Designing a minibinder for an FMN reductase-like protein

The target, an NADPH-dependent FMN reductase-like domain-containing protein from Peptoniphilus faecalis (possibly one domain of it): MHIVCVIGSNYDKSIGAQIILNIVKSLGHNYTYEILDLKNLNTRFCLGCGSCFNTGLCPLDSVDDLSFIKNTLKSADIIILYSSVYVLSVSGLMKNLIGRCVLYCHTLELGGKLGFTITSTSETGGQKVSEYLKQVQTSMRIKNLDNYIYRKVDNNVSDFILEVSKKLITK

The starting minibinder, 75 residues long: HPPARSPKRLIIRPPGGDGPPVRARLPPETVLALPLDIGTILEIFFAADPDELPRLREFIRRLRRRGYRVELTRQ

A model of the two together, with the target as the first chain:
Amino acid sequence: MHIVCVIGSNYDKSIGAQIILNIVKSLGHNYTYEILDLKNLNTRFCLGCGSCFNTGLCPLDSVDDLSFIKNTLKSADIIILYSSVYVLSVSGLMKNLIGRCVLYCHTLELGGKLGFTITSTSETGGQKVSEYLKQVQTSMRIKNLDNYIYRKVDNNVSDFILEVSKKLITK
Amino acid sequence: HPPARSPKRLIIRPPGGDGPPVRARLPPETVLALPLDIGTILEIFFAADPDELPRLREFIRRLRRRGYRVELTRQ
């Protein structure tokens, strides 16, 4: 099974990558993995132009990294969406990716894949963001299996990694 | 325009590590912040400024002193 992890965090001191890489370390080589930190990818803002609904293609996909990201998502058996909480919402990077992928809510090209979400926050705001990410996966017909919230004030990242890893192993 | 960033591919193999590599696209500051107890084979793609190369080379030396096999190439 192939696991694709998307990290949507601008300014989190690499916490998302650390969490994801430790989950990968815990799961071991029984899976294959690809990790996409959106901060390292070119994702131009969605223009809101509607061209994708008319043509089936976003015109920006030929000039940024979205075609690569989309192909990587299509290759996955399991999709993990990671976002930090920013102003009571997902990060701007995550929000823009979702907007650029809005056509998947209609074409259902990701349908039948398994999904998890991870939300990180300092203390509060995680529940609404976690619910939003679940709704995004469900709208794309990804089978959302579980949704995790990491609160930095709890300072228990090892227990969090074990919990998420156990859930992925049972699938 | 900021100076052109150079695409890089970094492969990190822990001592006695086997299995398929974890493929990752990570920003350079995340690569430099990786812990030295890496437990899996990593294949990392990133773009680096020339100013980051001295810190990246030092990070690679530290991993090699811990017995890791590390390769850095152009993407």

The site centers on a target strand running from Y33 to D37. After it come K39, N40 and L41, with D65 and F68 nearby, and on the other flank lies a helix bearing L21, V24 and K25. The binder lays its second strand alongside the target's, with R23 and R25 making backbone hydrogen bonds to target Y33, I35 and D37. All structures and binding effects here come from computation, not experiment.

Every replacement is in the binder. Each design is built on and compared with the baseline, the best design so far, which at first is the starting sequence.

1. What do P27E, A33D and A47R do to the starting design? Result: They are expected to reduce affinity. In the loop after the binder's second strand, P27 rests against target D37, K39 and N40. Glutamate keeps the latter two contacts but loses D37, and the salt bridge from binder E29 to target K39 disappears. Binder D33 only grazes the target. R47 gains a salt bridge with target D65, but this does not rescue the combination.

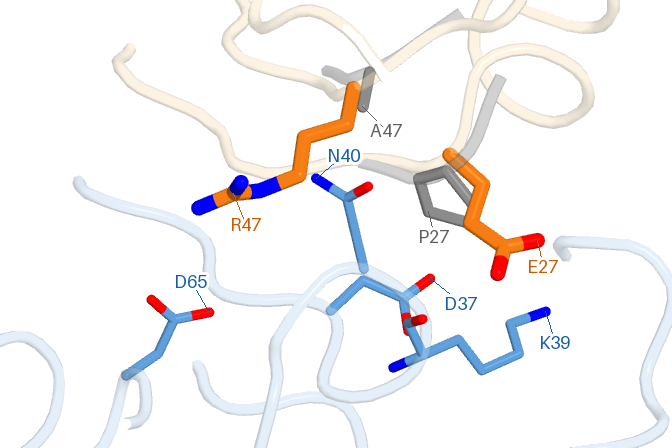
P27E and A47R beside target D37, K39, N40 and D65, with old side chains gray, new ones orange and target residues blue. Each close-up shows one of several predicted models, with close polar atoms joined by dashes; the description keeps to bonds found in a majority of the models.

2. How does the binder fare with S6R, R25Y and I41N? Result: This set is expected to enhance affinity, and it becomes the baseline. S6, in the binder's N-terminal loop, has no steady contact. Arginine there lies against target N40, hydrogen-bonds to its backbone and forms a salt bridge with target D65. On the paired strand, Y25 preserves the backbone bonds and the packing on target L36 and F68 while adding L41, a hydrophobic patch well suited to an aromatic ring. Binder N41, like the isoleucine before it, makes no steady contact. The arginine and tyrosine are the likely contributors, though neither is tested alone.

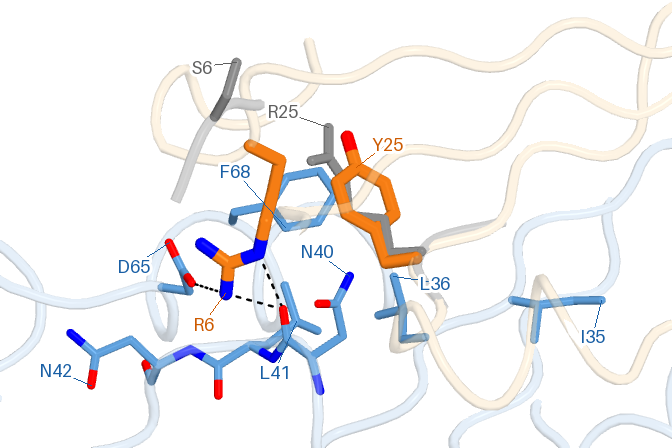
R25Y and S6R with target I35, L36, N40, L41, N42, D65 and F68.

3. What follows from introducing P3W, R6Y and A24Y? Result: Affinity is expected to drop sharply, and no reliable bound arrangement emerges. In the baseline, binder P3 touches target F68 and binder A24 just brushes target I35. Large rings may crowd these spots, and tyrosine at position 6 cannot supply a positive charge for target D65.

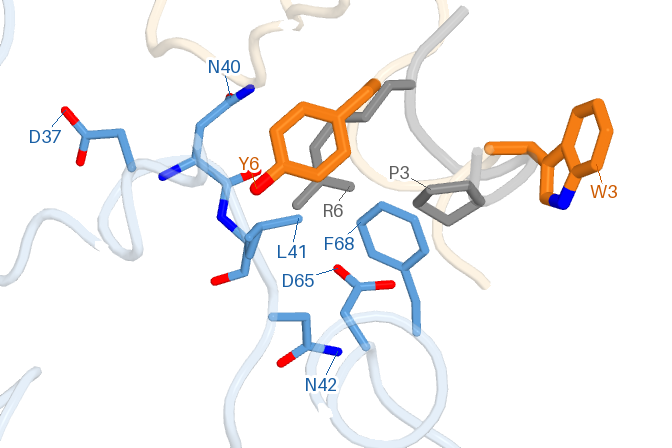
R6Y and P3W, laid onto the baseline's pose, near target N40, L41, D65 and F68.

4. What is the effect of R6F, L26V and F45H? Result: They are expected to reduce affinity greatly. Binder F6 packs against target N40 and L41 but gives up arginine's hydrogen bond and salt bridge. V26 retains the backbone bond to target N40 and adds contact with target D37, whereas H45 loses its own backbone bond to N40. Binder Y25 also parts from target L41. The added packing seems a poor trade for the lost polar contacts.

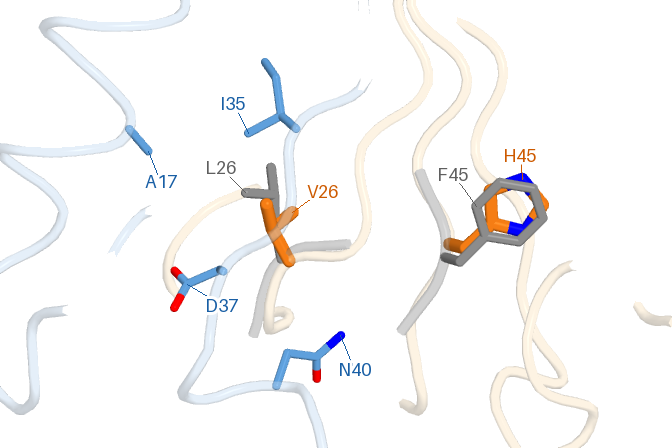
L26V and F45H beside target A17, I35, D37 and N40.

5. How do R5L, P28A and L34R compare with the baseline? Result: A large reduction in affinity is expected. Binder R5 only skims target V63 and D65, P28 has no steady contact, and L34 skims target L21; their replacements offer little more than a faint touch from R34 to target Q18. The clear losses lie elsewhere, where binder Y25, E29 and T40 leave target L41, K39 and K25, respectively. This suggests an indirect effect on the binder's shape or seating.

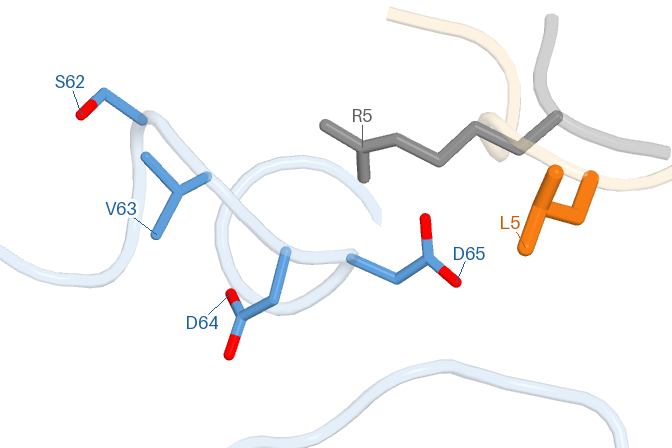
R5L near target S62, V63, D64 and D65.

6. What happens with H1L, D18Y and P27N? Result: The design is expected to have reduced affinity. Binder position 1 stays at the fringe of target F68, and Y18 still hydrogen-bonds to target H29, through backbone. Asparagine at 27 gives up proline's packing and scarcely reaches target N40. Binder L26 and L34 gain contact with target D37 and L21, while E29 and T40 lose their hold on target K39 and K25.

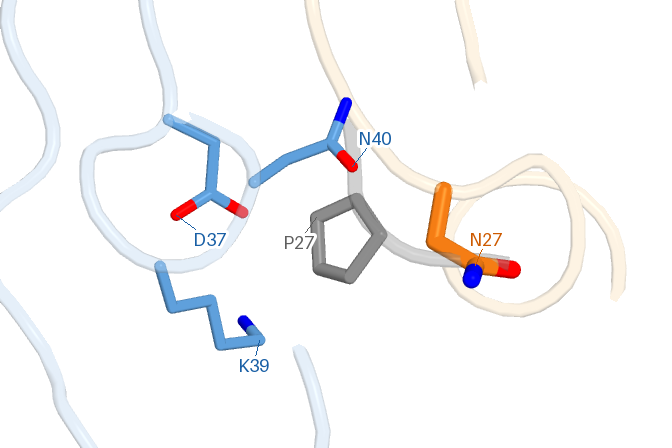
P27N beside target D37, K39 and N40.

7. What comes of combining D18E, P27L and L42R? Result: The combination is expected to reduce affinity steeply, with the binder's placement left uncertain. Glutamate lengthens the residue that bonds to target H29, and leucine replaces the proline beside target K39 and N40. L42R puts a charge on the binder's third strand near the hydrophobic target L21, a plausible mismatch that no dependable structure confirms.

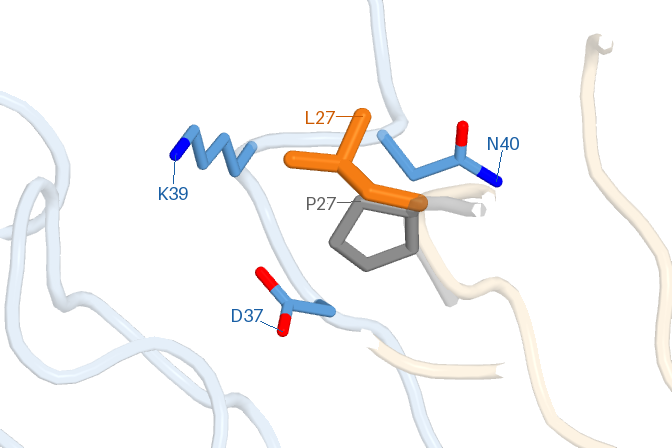
P27L, laid onto the baseline's pose, with target D37, K39 and N40.

8. How does the interface respond to P27R, F45M and A47S? Result: Greatly reduced affinity is expected. Binder M45 keeps the backbone bond to target N40, and S47 remains marginal. R27 loses target D37 and brings a positive charge up against target K39, which may be unfavorable. Binder E29 loses its salt bridge to that lysine, and binder R23 loses its backbone pairing with target Y33, fraying the shared sheet.

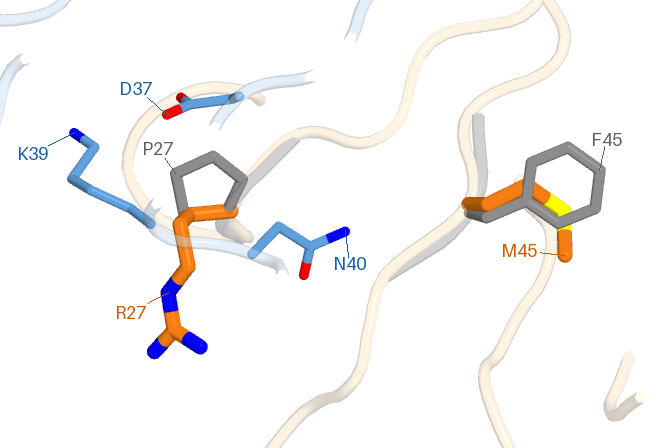
P27R and F45M beside target D37, K39 and N40.

9. What do R5E, R6K and L26S change? Result: They are expected to reduce affinity markedly, and the modelled complex is unreliable. E5 puts an acid where the baseline approaches target D65, itself an acid. K6 keeps the positive charge but lacks arginine's broad hydrogen-bonding group. Serine can still offer a backbone to target N40, but it removes hydrophobic bulk that may support the binder's loop.

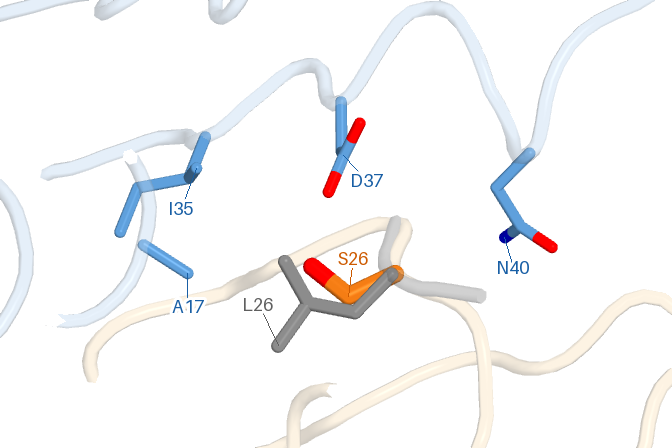
L26S near target A17, I35, D37 and N40.

10. What happens when three consecutive positions become A24K, Y25I and L26R? Result: Affinity is expected to fall a long way, and no binding mode can be trusted. Isoleucine suits a strand, but may not span target L36, L41 and F68 as tyrosine does. The flanking replacements put long, charged chains in place of nonpolar ones near target I35 and N40.

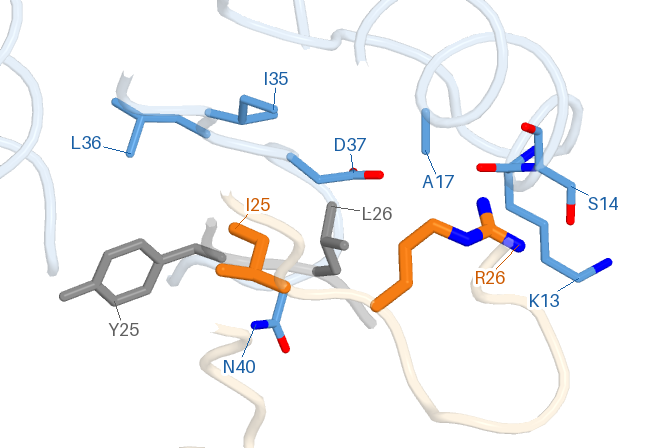
Y25I and L26R, laid onto the baseline's pose, with target I35, L36, D37 and N40.

11. How do V22F, Y25R and L26I perform together? Result: They are expected to reduce affinity substantially, leaving the pose in doubt. Binder V22 nestles against target V24, Y33 and I35, where phenylalanine may be too large. Position 25 reverts to arginine, which the starting design accommodates, so that reversal alone is unlikely to explain the uncertain pose. Isoleucine moves the side-chain branch at 26 closer to the backbone that bonds to target N40.

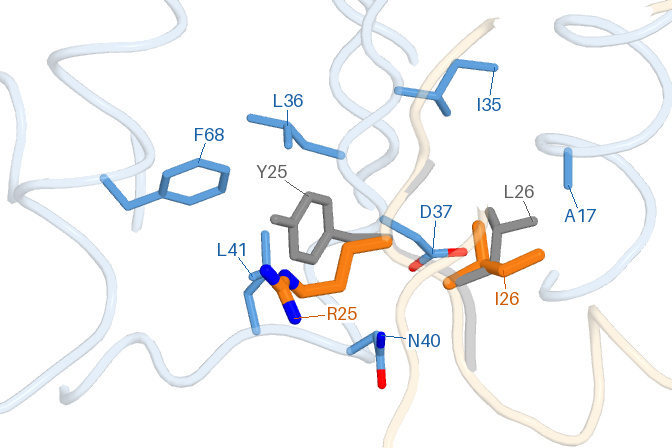
Y25R and L26I, laid onto the baseline's pose, with target I35, L36, N40, L41 and F68.

12. What is the outcome of P2D, P21A and R23F? Result: The expected reduction in affinity is large. Binder D2 loses a faint contact with target F68, and A21 grazes target Y33 as proline does. F23 maintains the backbone bonds to target Y33 and I35 but loses the contact with E34. Arginine probably suits this acidic neighbor better, although such modest contact changes do not fully explain the drop.

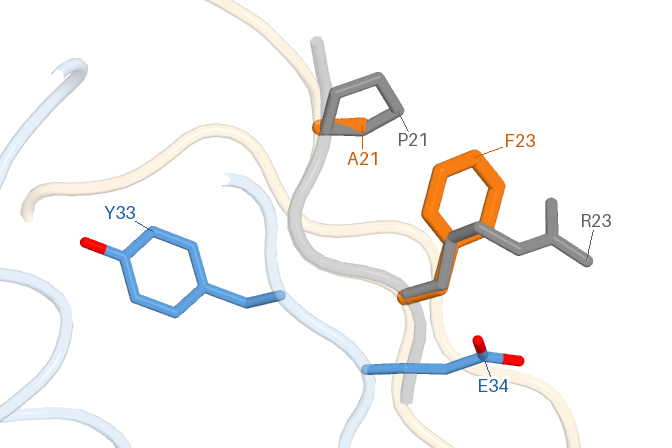
R23F and P21A beside target Y33 and E34.

13. Where do D18N, V22D and F46Q leave the design? Result: It is expected to have much reduced affinity, with no convincing docked position. N18 removes the charge near target H29, and Q46 replaces a binder strand residue that hardly meets target N40. V22D is the likeliest cause, since burying a carboxylate against target V24, Y33 and I35 would be costly.

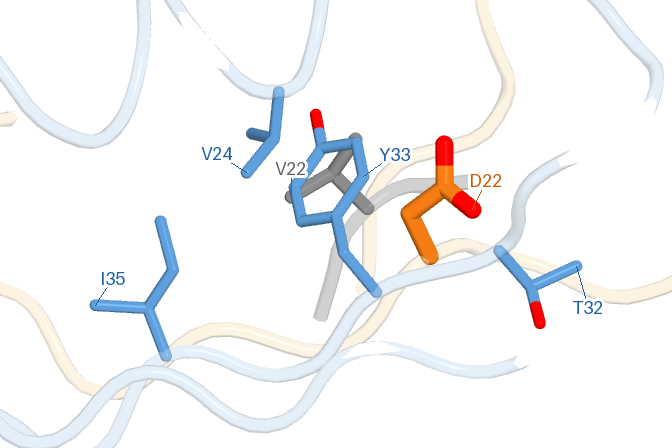
V22D with target V24, T32, Y33 and I35.

14. What do P2M, Y25H and D37Y bring? Result: They are expected to reduce affinity considerably, and the binder's position is unresolved. In the baseline, binder P2 and D37 lie at the edge of the interface, near target F68 and K25. Histidine keeps a ring at binder position 25, but a smaller, more polar one that may cover target L36, L41 and F68 less well.

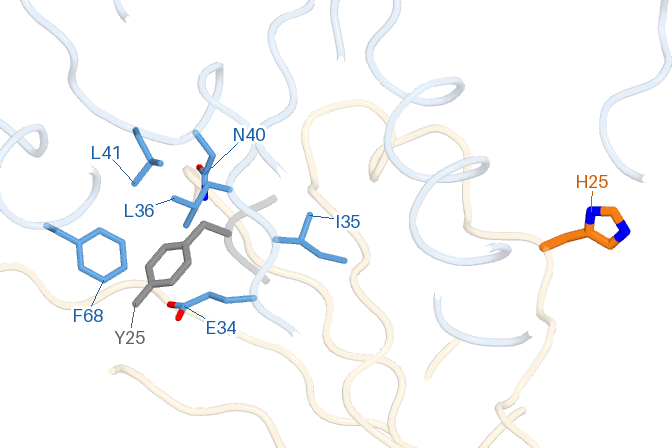
Y25H, laid onto the baseline's pose, with target L36, L41 and F68.

15. How does a design with R6N, E29F and L34F compare? Result: Its affinity is expected to be far lower. Binder N6 keeps the hydrogen bond to the target N40 backbone but loses the salt bridge to D65, while binder F29 loses the one to target K39. F34 gains packing on target L21, N22 and K25, and binder P3 and R5 reach target L41. Those gains apparently cannot offset two lost charge pairs and reduced packing by binder P27 and T40.

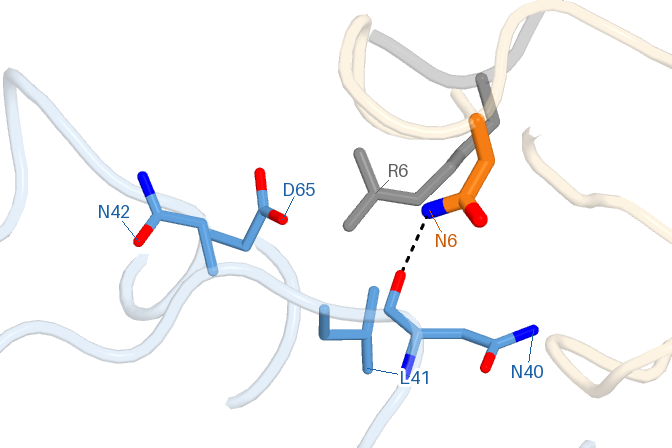
R6N beside target N40, L41, N42 and D65.

16. What results from P27L, E29L and F46A? Result: A severe reduction in affinity is expected, and the predicted arrangement is doubtful. The two leucines face a polar stretch around target D37, K39 and N40, and L29 cannot form glutamate's salt bridge. Binder F46 has little target contact, so any cost of alanine there may come through the binder's own fold.

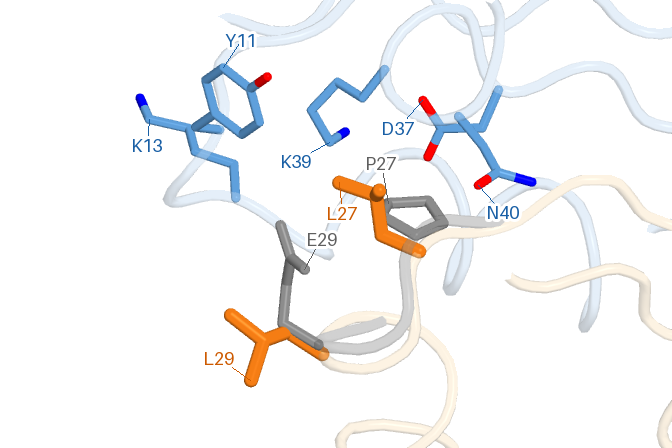
P27L and E29L near target K13, D37, K39 and N40.

17. What effect do R23K, L26Q and T30W have? Result: They are expected to reduce affinity heavily, with no credible pose to inspect. K23 preserves the charge beside target E34, while Q26 makes a hydrophobic loop position polar. In the binder's first helix, T30 lies lightly against target S14, A17 and D37, where tryptophan may not fit.

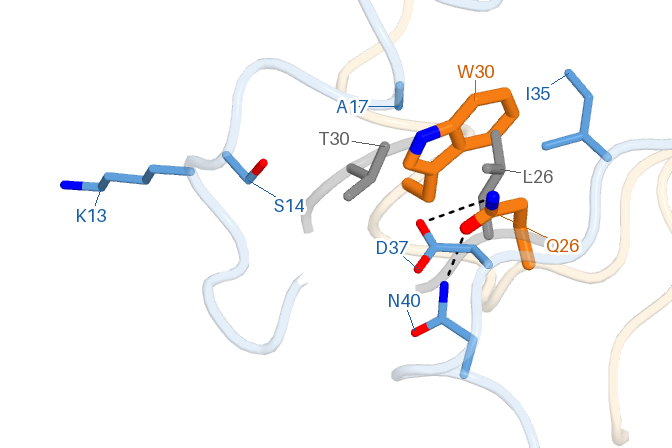
L26Q and T30W near target S14, A17, D37 and N40.

18. What do K8E, P21E and P27S do? Result: They are expected to enhance affinity, and all three are kept. Binder position 8 has no steady contact either way, and E21 only brushes target Y33, as proline does. S27 gives up proline's packing, barely reaching target K39 and N40, so that packing is evidently dispensable. The gain appears at binder P20, which now settles against target V24, K25 and G28. Replacing the adjacent proline may let this loop shift, but no replacement is isolated.

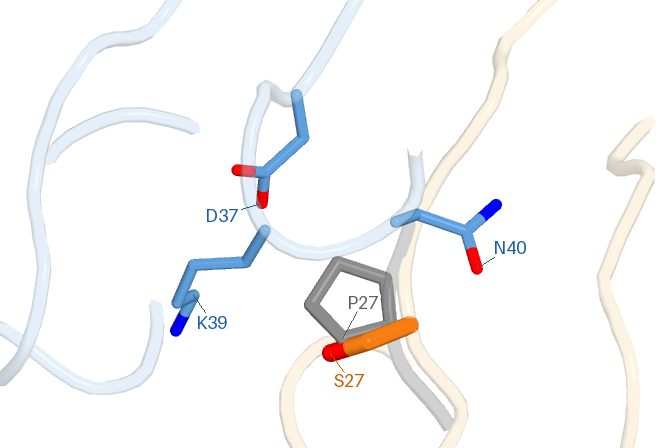
P27S beside target D37, K39 and N40.

Design 18 is the best overall, carrying S6R, K8E, P21E, R25Y, P27S and I41N. It is expected to have greatly enhanced affinity over the start, and its interface is predicted with confidence.

Its sequence: HPPARRPERLIIRPPGGDGPEVRAYLSPETVLALPLDIGTNLEIFFAADPDELPRLREFIRRLRRRGYRVELTRQ

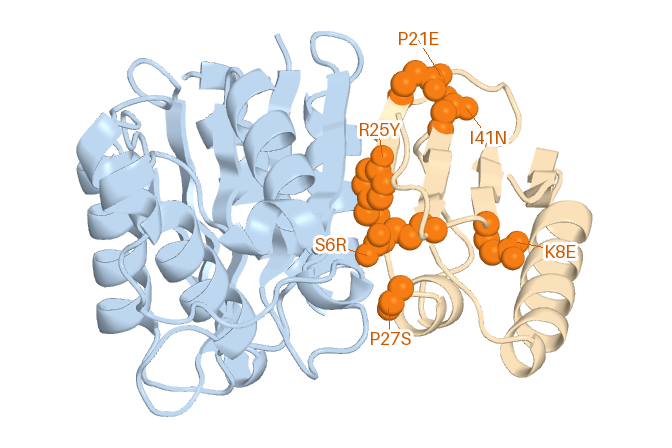
The final complex, with the target pale blue, the binder pale orange and side chains that differ from the start as orange spheres.

The predictions favor a binder that extends the target's sheet, with positions 23 and 25 pairing through their backbones with target Y33, I35 and D37. Along that strand they favor a compact hydrophobe at 22 against target Y33 and I35, arginine at 23 beside target E34, and tyrosine at 25 over target L36, L41 and F68. Arginine at 6 adds a salt bridge to target D65 and a hydrogen bond to target N40, which the backbones of binder L26 and F45 also engage. On the other flank, binder P20 packs against target V24, K25 and G28, and binder L34 and L42 cover target L21.

Because replacements come in threes, the cautions are inferences. The predictions argue against bulk or charge at 22, against giving up R6, Y25 or L26, and against a large ring at 30. At 27, the small serine appears in an improved design, whereas glutamate, asparagine, leucine and arginine appear only in poorer ones. Above all, they favor keeping the paired strand and its neighboring polar contacts intact over adding contacts at the rim.